# An antibody Fv on the helices of an XRE family regulator

The surface covered by this antibody lay on an XRE family transcriptional regulator from Campylobacterales. It comprised neighbouring helices near the N-terminus, the short turn between them, and one face of a helix farther along the chain. All structures and outcomes described here were predicted by computation, and none was measured in an experiment.

Target sequence: MSERNDNLIKTTCKRLGLTYKQLGELIGLSEGRVKQIAILDNSEISEQVVKSLEMLIKIHKLEAEISEVREFKILLKRLIKTNPIF

Starting Fv: VH: QVQLQESGPGLVKPSETLSLTCTVSGGSMDDFQGSWIRQPPGKGLEWIGYITADGITIYNPSLKSRVTISVDTSKKQFSLKLSSVTAADTAVYYCARAEFDDSDRMNIIWGQGTMVTVSS VL: QSALTQPASVSGSPGQSITISCTGTSSDVGGFKYVSWYQQHPGKAPKFMIYDNSNRASGVSNRFSGSKSGNTASLTISGLQAEDEADYYCSSRGLFNPYAFGGGTKLTVL

Predicted starting complex, target first:
């Protein structure tokens, strides 16, 4: 891939399935501002934006892990209901 | 241009596992989200789940106990397994992924779909 | 349950404008904030038409426009043509959650 496809805004959107507008809402930026950042070299992206993108990726991973825990709790509750004496 | 193609058996017996593969051509596997969607004959679209390049999955809760989606980045493939199938799982199965064009407009690229029939 | 509601069918004559609605049951938590629209002709895969409520996907005619007000998204097709006869689906997404599709609307061009 070309080096321009390595922009952190673009790679984050592709990884998370987000449009620029949706990404902007999550990190507190307008779509227009996100588009401006999406054409920068990564070295020109502010530390605040970089940290916000890193946090989004971590949140996505954590939400997947939380979903697994919720399913375990549901299965456990069903097991208890079928054997209430225990 | 990115193209997607579904492949797998068109006929699956009840109680067995439906297994499909989506092959990606022309696109990177480094930063993607690949989805599976199905459509029973004459009915609407139902989203099954997605996988990211680093293996994170999110599934439709109504199917989650029976669904596994996986990725093989070296083969440019992501796959669907649906266990314990019944006639209700008969559908056209599509894979899809998001892309951005040269003007940074979003598009969703779909495969052509493959019909899977669950029948004795 | 967070289902997206669409009318089962709509119809219009060539040259007219029609609107297809999509009503969500949750605007903030269930992800009915950014709506997409798909067109599907018989025997073919869906085609991505509109995203983020009003943005046209690449290659989509400006006869197709989208909007959203509150819990209702709308797809408007102006200057109806025979090839617009198809099924139309809305979809929405929660944050990092599964996509939801509406039940679909059959558009007939009379």
């Amino acid at each position: 891939m070309s080096e321009r496809n390595d922009n952190l805004i673009k790679t984050t959107c592709k990884r998370l399935g987000l449009t620029y507008k949706q990404l902007g809402e999550l990190i507190g930026l307008s779509e227009g501002r996100v588009k401006q950042i999406a054409i920068l070299d990564n070295s020109e992206i502010s530390e605040q934006v970089v940290k916000s993108l890193e946090m989004l990726i971590k949140i996505h991973k954590l939400e997947a892990e939380i979903s697994e825990v919720r399913e375990f709790k549901i299965l456990l509750k069903r097991l208890i209901k079928t054997n209430p004496i225990f | 241009q990115v193209q997607l193609q579904e492949s797998g058996p068109g006929l699956v017996k009840p109680s067995e596992t439906l297994s499909l593969t989506c092959t990606v051509s022309g696109g990177s596997m480094d930063d993607f989200q690949g989805s599976w969607i199905r459509q029973p004959p004459g009915k609407g679209l139902e989203w099954i789940g997605y996988i990211t390049a680093d293996g994170i999955t999110i599934y439709n809760p109504s199917l989650k106990s029976r669904v596994t989606i996986s990725v093989d980045t070296s083969k440019k493939q992501f796959s669907l397994k649906l266990s314990s199938v019944t006639a209700a799982d008969t559908a056209v199965y599509y894979c899809a992924r998001a892309e951005f064009d040269d003007s940074d407009r979003m598009n969703i690229i779909w495969g052509q779909g493959t019909m899977v029939t669950v029948s004795s | 349950q967070s289902a997206l509601t669409q009318p089962a069918s709509v119809s219009g004559s060539p040259g007219q404008s029609i609107t297809i609605s999509c009503t969500g049951t949750s605007s903030d938590v269930g992800g009915f904030k950014y709506v997409s629209w798909y067109q599907q002709h018989p025997g073919k895969a869906p085609k991505f038409m509109i995203y983020d409520n009003s943005n046209r996907a690449s290659g989509v005619s400006n006869r197709f426009s989208g909007s959203k007000s509150g819990n209702t998204a709308s797809l408007t097709i102006s200057g109806l043509q025979a090839e617009d006869e198809a099924d139309y689906y809305c979809s929405s997404r929660g944050l990092f959650n599964p996509y939801a599709f509406g039940g679909g609307t059959k558009l007939t061009v009379l």

Binder residues are marked VH or VL and numbered sequentially along each chain; unmarked residues belong to the target. Each mutant was made from, and compared with, the working design, meaning the best obtained up to that point.

## CDR-H3 and the turn around Thr19

VH Asp104Ile, in CDR-H3, was expected to leave the strength of the complex about unchanged, and it was not kept. The aspartate had formed a salt bridge with Lys10 and rested against Tyr20. Isoleucine only grazed Tyr20, while VH Phe100 gained contact with Thr19. The salt bridge therefore seemed dispensable, as exposed ion pairs often are when water competes for both charges.

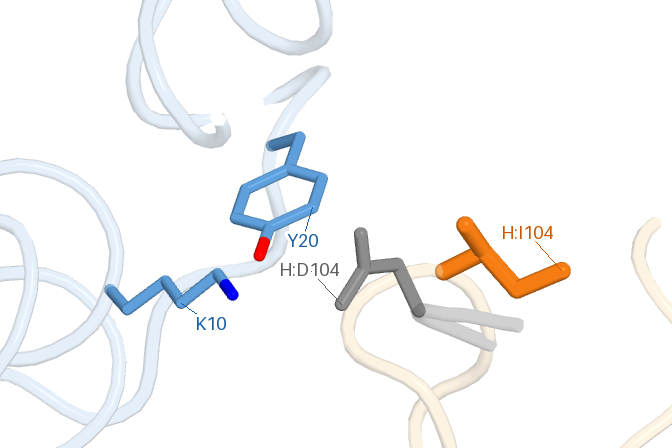
VH Asp104Ile, with the old side chain in gray, the new one in orange, and target Lys10 and Tyr20 in blue. Each close-up shows one of several predicted models, with close polar atoms joined by dashes; the text counts only contacts that most of the models share.

With VL Asp52Ser in CDR-L2, the binder's hold was predicted to loosen greatly, and the aspartate stayed. It had hydrogen-bonded to Thr19 and Gln22 and lain against Thr19 and Lys21. The mutant could not be placed reliably on the target, so it was only an inference that the shorter, uncharged serine failed to maintain those bonds.

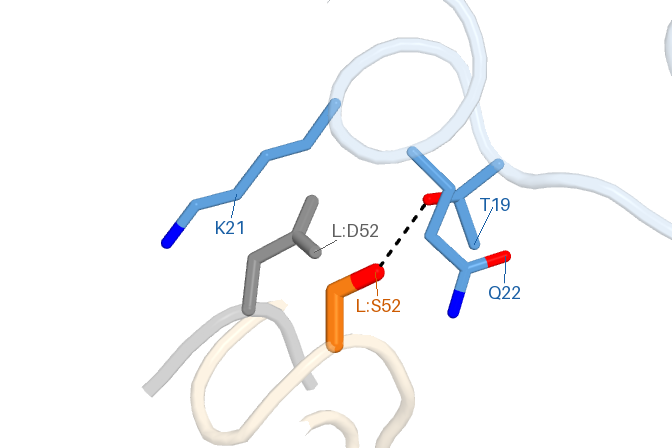
VL Asp52Ser beside target Thr19, Lys21 and Gln22.

For VH Asp104Asn, the computed effect on binding was strongly favorable, and this mutant became the working design. Asparagine gave up the Lys10 salt bridge but hydrogen-bonded to the backbone of Leu18 and Tyr20 and settled against Thr19 and Tyr20. VH Phe100 exchanged Cys13 for Gly17, Leu18 and Thr19, and VL Asp52 no longer sat near the like charge of Glu31. Since isoleucine had removed the charge without benefit, the gain probably came from the amide, which can both donate and accept hydrogen bonds along an exposed backbone.

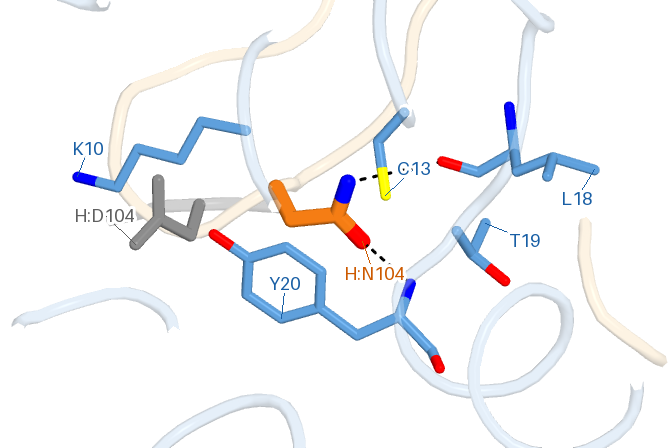
VH Asp104Asn with target Lys10, Cys13, Leu18, Thr19 and Tyr20.

## The helix bearing His60

VL Phe96Leu, in CDR-L3, was expected to make little difference to the complex and was not adopted. The ring had covered Ile59, His60 and Glu63, whereas leucine reached only Ile59. A new contact between framework VH Lys64 and Glu68 may have offset the loss.

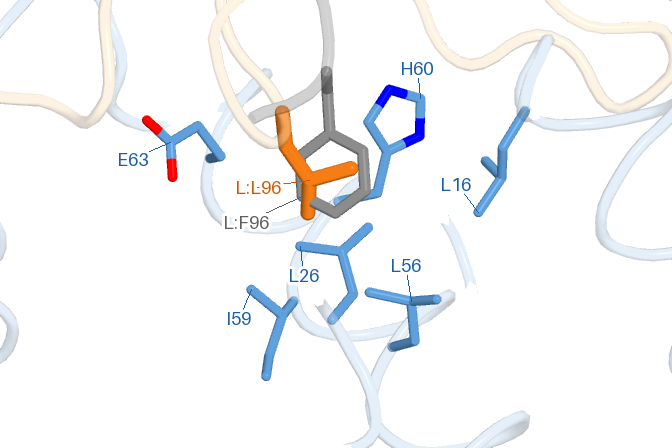
VL Phe96Leu among target Leu16, Leu26, Leu56, Ile59, His60 and Glu63.

When VH Ile56Val and VL Val29Tyr were both present, the modelled hold tightened, and both entered the working design. In CDR-H2, valine preserved the contacts of isoleucine with His60 and Lys61. In CDR-L1, tyrosine reached Arg70 from a position that had lacked a steady partner. VH Thr52 also met His60, VH Lys64 met Glu68, and VL Leu95 met Leu56. Broader packing plausibly helped, but neither replacement could be credited alone.

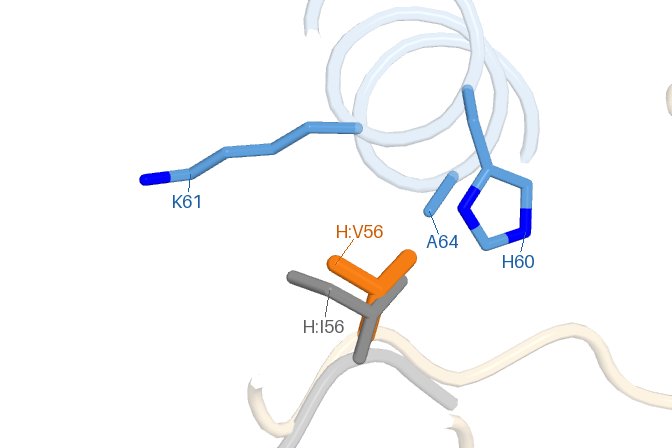
VH Ile56Val beside target His60, Lys61 and Ala64.

The CDR-H2 pair VH Tyr50Phe and VH Asp54Pro had a strongly unfavorable predicted effect on binding and was discarded. Without its hydroxyl, the ring lost the hydrogen bond to His60 and had no lasting contact. Proline traded the aspartate's salt bridge with Arg15 for packing against Arg15 and Leu16. Although VH Thr52 and VH Ala53 made new hydrogen bonds, VH Asp31 lost its own bridge to Arg15, and VH Gln33 its bond to the Leu16 backbone. The new contacts apparently could not replace that polar network.

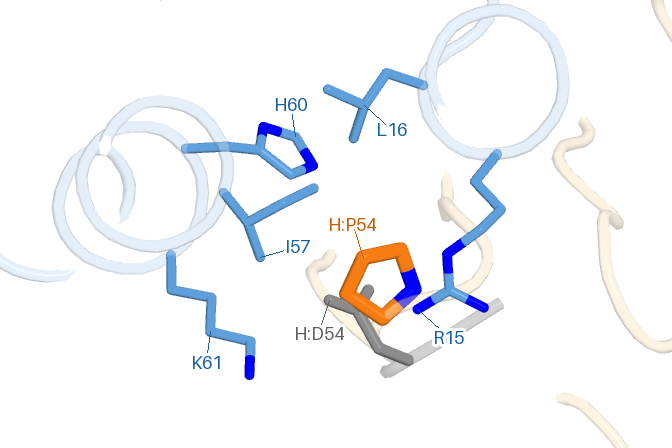
VH Asp54Pro with target Arg15, Leu16, Ile57, His60 and Lys61.

VH Ile58Ala with VL Leu95Glu was expected to weaken the complex severely, and neither was retained. In CDR-H2, alanine lost the contact that isoleucine had made with Ala64. In CDR-L3, leucine had nestled among Leu16, Leu26, Leu56 and His60, of which glutamate kept only Leu26. VH Asn104 also lost its bond to Leu18. Either the shortened side chain or the charge on a largely nonpolar patch could have been responsible.

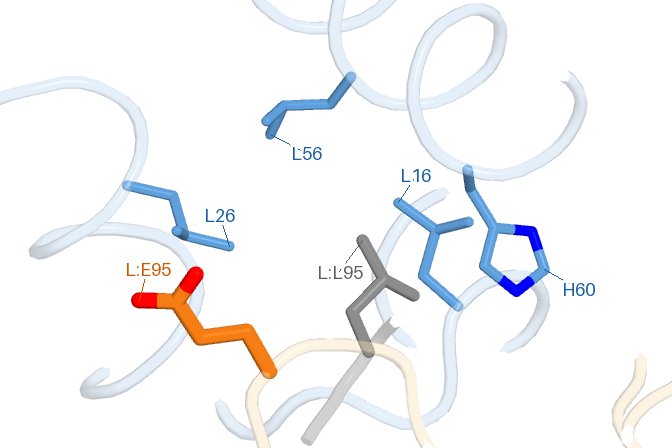
VL Leu95Glu among target Leu16, Leu26, Leu56 and His60.

With VH Ile58Tyr and VL Arg93Phe in place, the hold was predicted to tighten, and the pair joined the working design. Where isoleucine had touched only Ala64, tyrosine lay along His60, Glu63 and Ala64 and hydrogen-bonded to the backbone of His60 and Ala64. In CDR-L3, phenylalanine gave up the arginine's bonds to the backbone of Leu16 and Gly17 and leaned on Leu18 and Gln22. Elsewhere, VH Gln33 gained packing against Leu16, and the VH Asp102 backbone bonded to Lys10. The broad rings may have suited these surfaces, though their contributions were not separated.

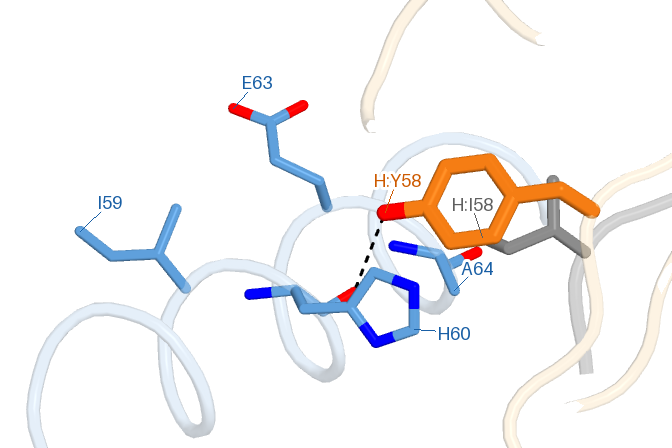
VH Ile58Tyr beside target Ile59, His60, Glu63 and Ala64.

## The Lys10 and Glu25 flanks and the VH loops

The computed effect of VH Asp102Glu on binding was essentially null, so the aspartate remained. This CDR-H3 residue kept its backbone hydrogen bond to Lys10, and the longer side chain added a salt bridge to the same lysine. Once again, pairing a charge with Lys10 appeared to be worth little.

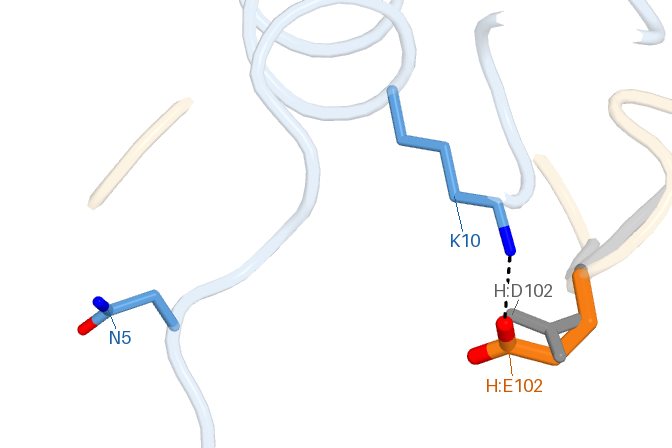
VH Asp102Glu near target Asn5 and Lys10.

VH Tyr58Asp together with VL Asp52Val was expected to weaken the complex greatly and was rejected. No dependable bound arrangement emerged, leaving the new contacts unknown. One replacement removed the ring lying along the His60 helix, and the other removed the carboxylate bonded to Thr19 and Gln22. The result agreed with the earlier serine mutant at VL position 52, but either loss might have contributed.

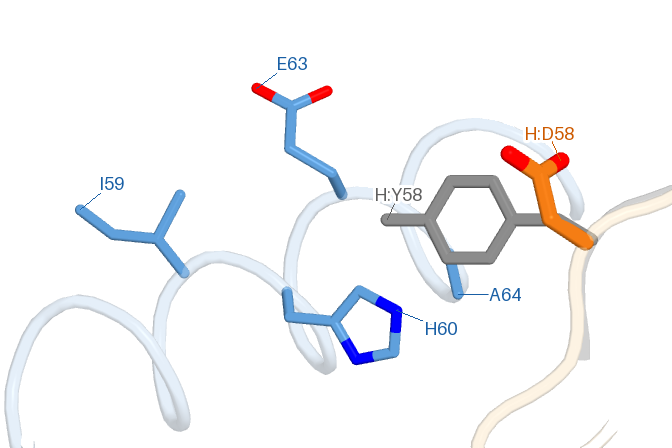
VH Tyr58Asp, laid onto the working design's pose, with target Ile59, His60, Glu63 and Ala64.

Given VH Val56Leu and VL Tyr34Phe, the modelled hold loosened sharply, and the working design stood. Leucine still touched His60 and Lys61. In CDR-L1, phenylalanine kept the packing against Lys21, Gln22 and Glu25 but lacked the hydroxyl that had bonded to Glu25. The bridge from VH Asp31 to Arg15 also disappeared, as did the contacts of VH Thr52 with Leu16 and His60. The missing hydroxyl, a disturbance from the larger leucine, or both could explain the decline.

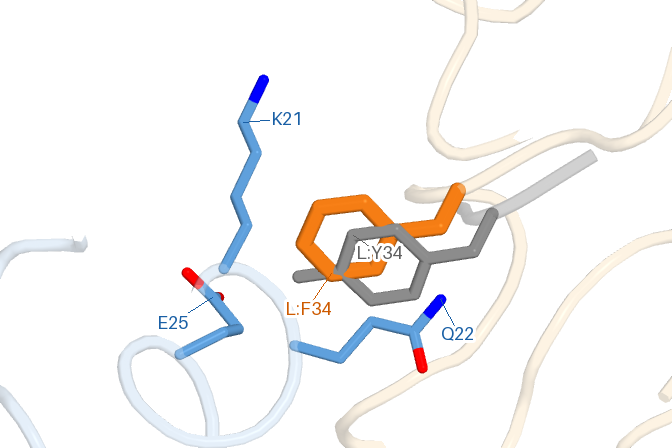
VL Tyr34Phe beside target Lys21, Gln22 and Glu25.

For VH Phe32Tyr, in CDR-H1, the predicted effect on binding was unfavorable, and phenylalanine was kept. Both rings merely brushed Lys14 and Arg15, so the local contacts offered no explanation. The cost may have been indirect, since VH Asp31 parted from Thr11, and VH Thr52 from Leu16 and His60.

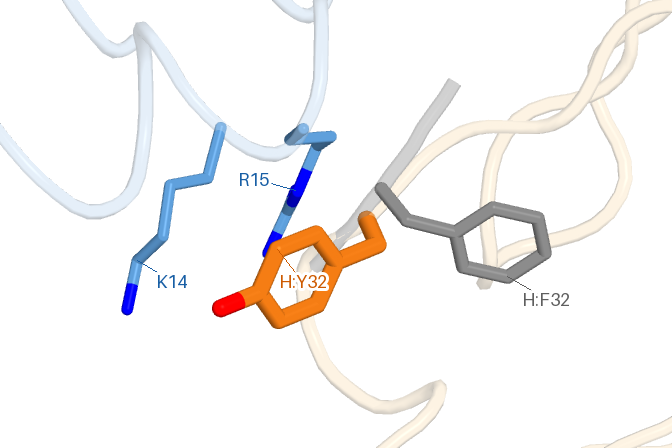
VH Phe32Tyr near target Lys14 and Arg15.

VH Val56Pro was expected to weaken the complex markedly and was set aside. Proline retained Lys61 but lost His60, while VH Gln33 and VH Thr52 both lost their packing against Leu16. Proline restricts the backbone and lacks an amide hydrogen, so it may have distorted CDR-H2.

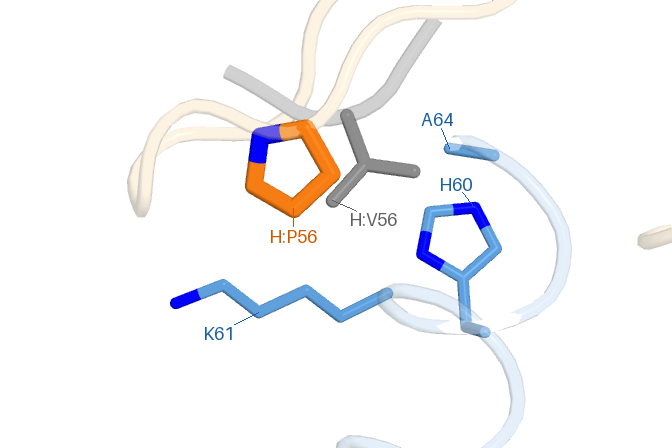
VH Val56Pro beside target His60, Lys61 and Ala64.

With VH Asp102Thr and VL Tyr34His present, the hold was predicted to become much looser, and neither was carried forward. Threonine did not sustain the backbone bond to Lys10. Histidine still hydrogen-bonded to Glu25 and touched Lys21 and Gln22, but the smaller ring no longer packed against Glu25. VH Asn104 lost its bond to Leu18, and VH Thr52 its contacts with Leu16 and His60. Preserving the Glu25 hydrogen bond was evidently insufficient in this combination.

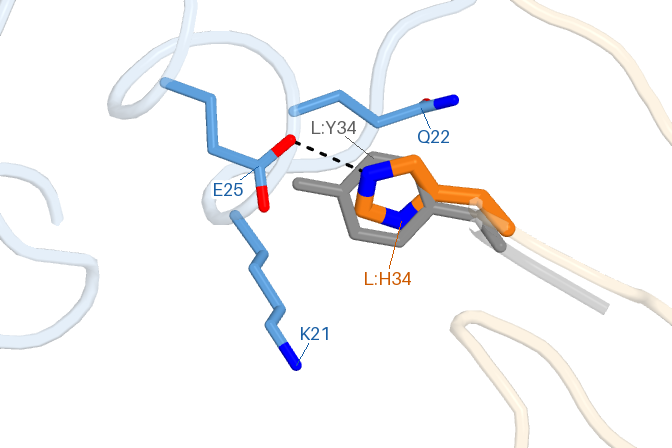
VL Tyr34His with target Lys21, Gln22 and Glu25.

## Arg15 and the patch around Leu16

VH Asp54Pro combined with VL Tyr51Trp had a strongly unfavorable computed effect on binding and was dropped. The framework tryptophan rested on Thr19 as tyrosine had. Proline touched Arg15, Leu16, His60 and Lys61, and VH Phe32 and VH Thr52 gained hydrogen bonds, yet Arg15 lost its salt bridges to both VH Asp54 and VH Asp31. The same losses had accompanied the earlier mutant with this proline, which cast suspicion on it, although it was never tested alone.

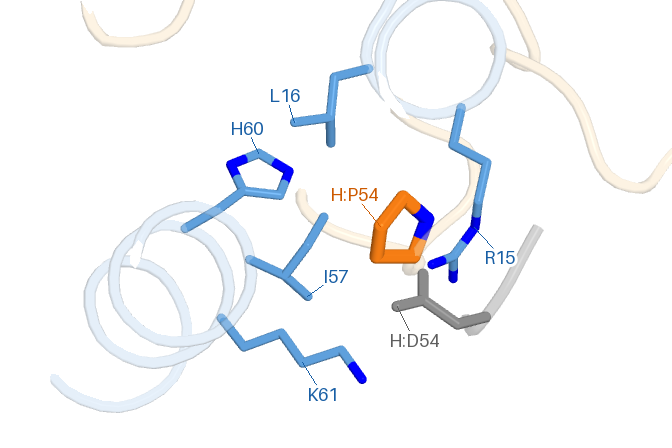
VH Asp54Pro among target Arg15, Leu16, Ile57, His60 and Lys61.

VH Ser28Lys with VL Leu95Asn was expected to leave the complex far weaker, and the pair was not kept. The CDR-H1 serine had had no steady partner, and lysine scarcely reached Asp6. Asparagine abandoned the leucine's contacts with Leu16, Leu26 and His60 and only skimmed Glu63. VL Phe96 picked up Leu16 and Leu18, but VH Thr52 and VH Met106 lost packing. As with glutamate, a polar group seemed ill suited to the leucine patch, though a second replacement again clouded the cause.

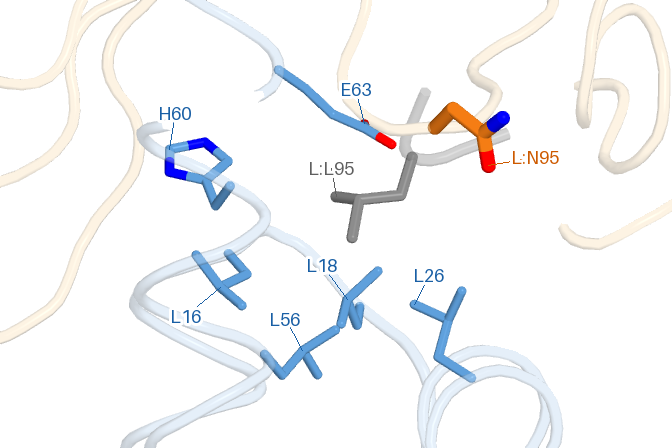
VL Leu95Asn with target Leu16, Leu18, Leu26, Leu56, His60 and Glu63.

When VL Phe96Leu was introduced into this later working design, the predicted hold loosened, and phenylalanine stayed. Leucine kept Glu63 but lost Ile59 and His60, and VH Thr52 parted from Leu16. The same replacement had been roughly neutral earlier, when it retained Ile59, which suggested that its cost depended on the surrounding residues.

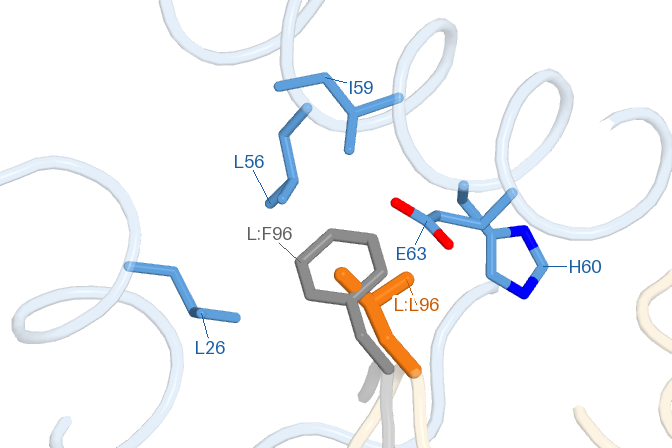
VL Phe96Leu beside target Leu26, Leu56, Ile59, His60 and Glu63.

## The interface as a whole

The best design carried VH Ile56Val, VH Ile58Tyr, VH Asp104Asn, VL Val29Tyr and VL Arg93Phe. Its predicted binding was far better than that of the starting Fv, and its interface was modelled with confidence, although the contact between VL Tyr29 and Arg70 was no longer evident.

Final Fv: VH: QVQLQESGPGLVKPSETLSLTCTVSGGSMDDFQGSWIRQPPGKGLEWIGYITADGVTYYNPSLKSRVTISVDTSKKQFSLKLSSVTAADTAVYYCARAEFDDSNRMNIIWGQGTMVTVSS VL: QSALTQPASVSGSPGQSITISCTGTSSDYGGFKYVSWYQQHPGKAPKFMIYDNSNRASGVSNRFSGSKSGNTASLTISGLQAEDEADYYCSSFGLFNPYAFGGGTKLTVL

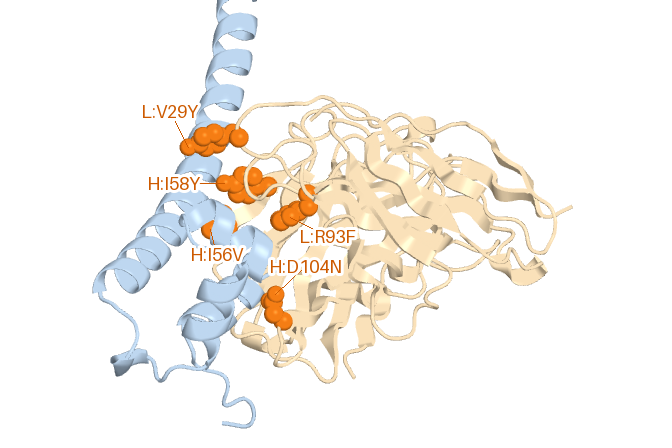
The whole final complex, with the target in pale blue, the binder in pale orange, and side chains that differ from the start as orange spheres.

At the target's turn, the predictions favored well-matched hydrogen bonds: a neutral amide at VH position 104 for the backbone of Leu18 and Tyr20, and VL Asp52 for Thr19 and Gln22. VH Phe100 and VL Phe93 supplied aromatic packing nearby, and VL Tyr34 offered both ring and hydroxyl to Glu25. Along the His60 helix and the adjoining leucines, the favored set was aromatic VH Tyr50, VH Tyr58 and VL Phe96 with aliphatic VH Val56 and VL Leu95. Several of these preferences rested only on paired replacements.

The predictions also favored keeping acidic VH Asp31 and VH Asp54 beside Arg15, but were indifferent to a salt bridge with Lys10. They argued against proline at VH positions 54 and 56, polar residues at VL position 95, small or acidic residues at VH position 58, tyrosine at VH position 32, and removal of the hydroxyls from VH Tyr50 and VL Tyr34.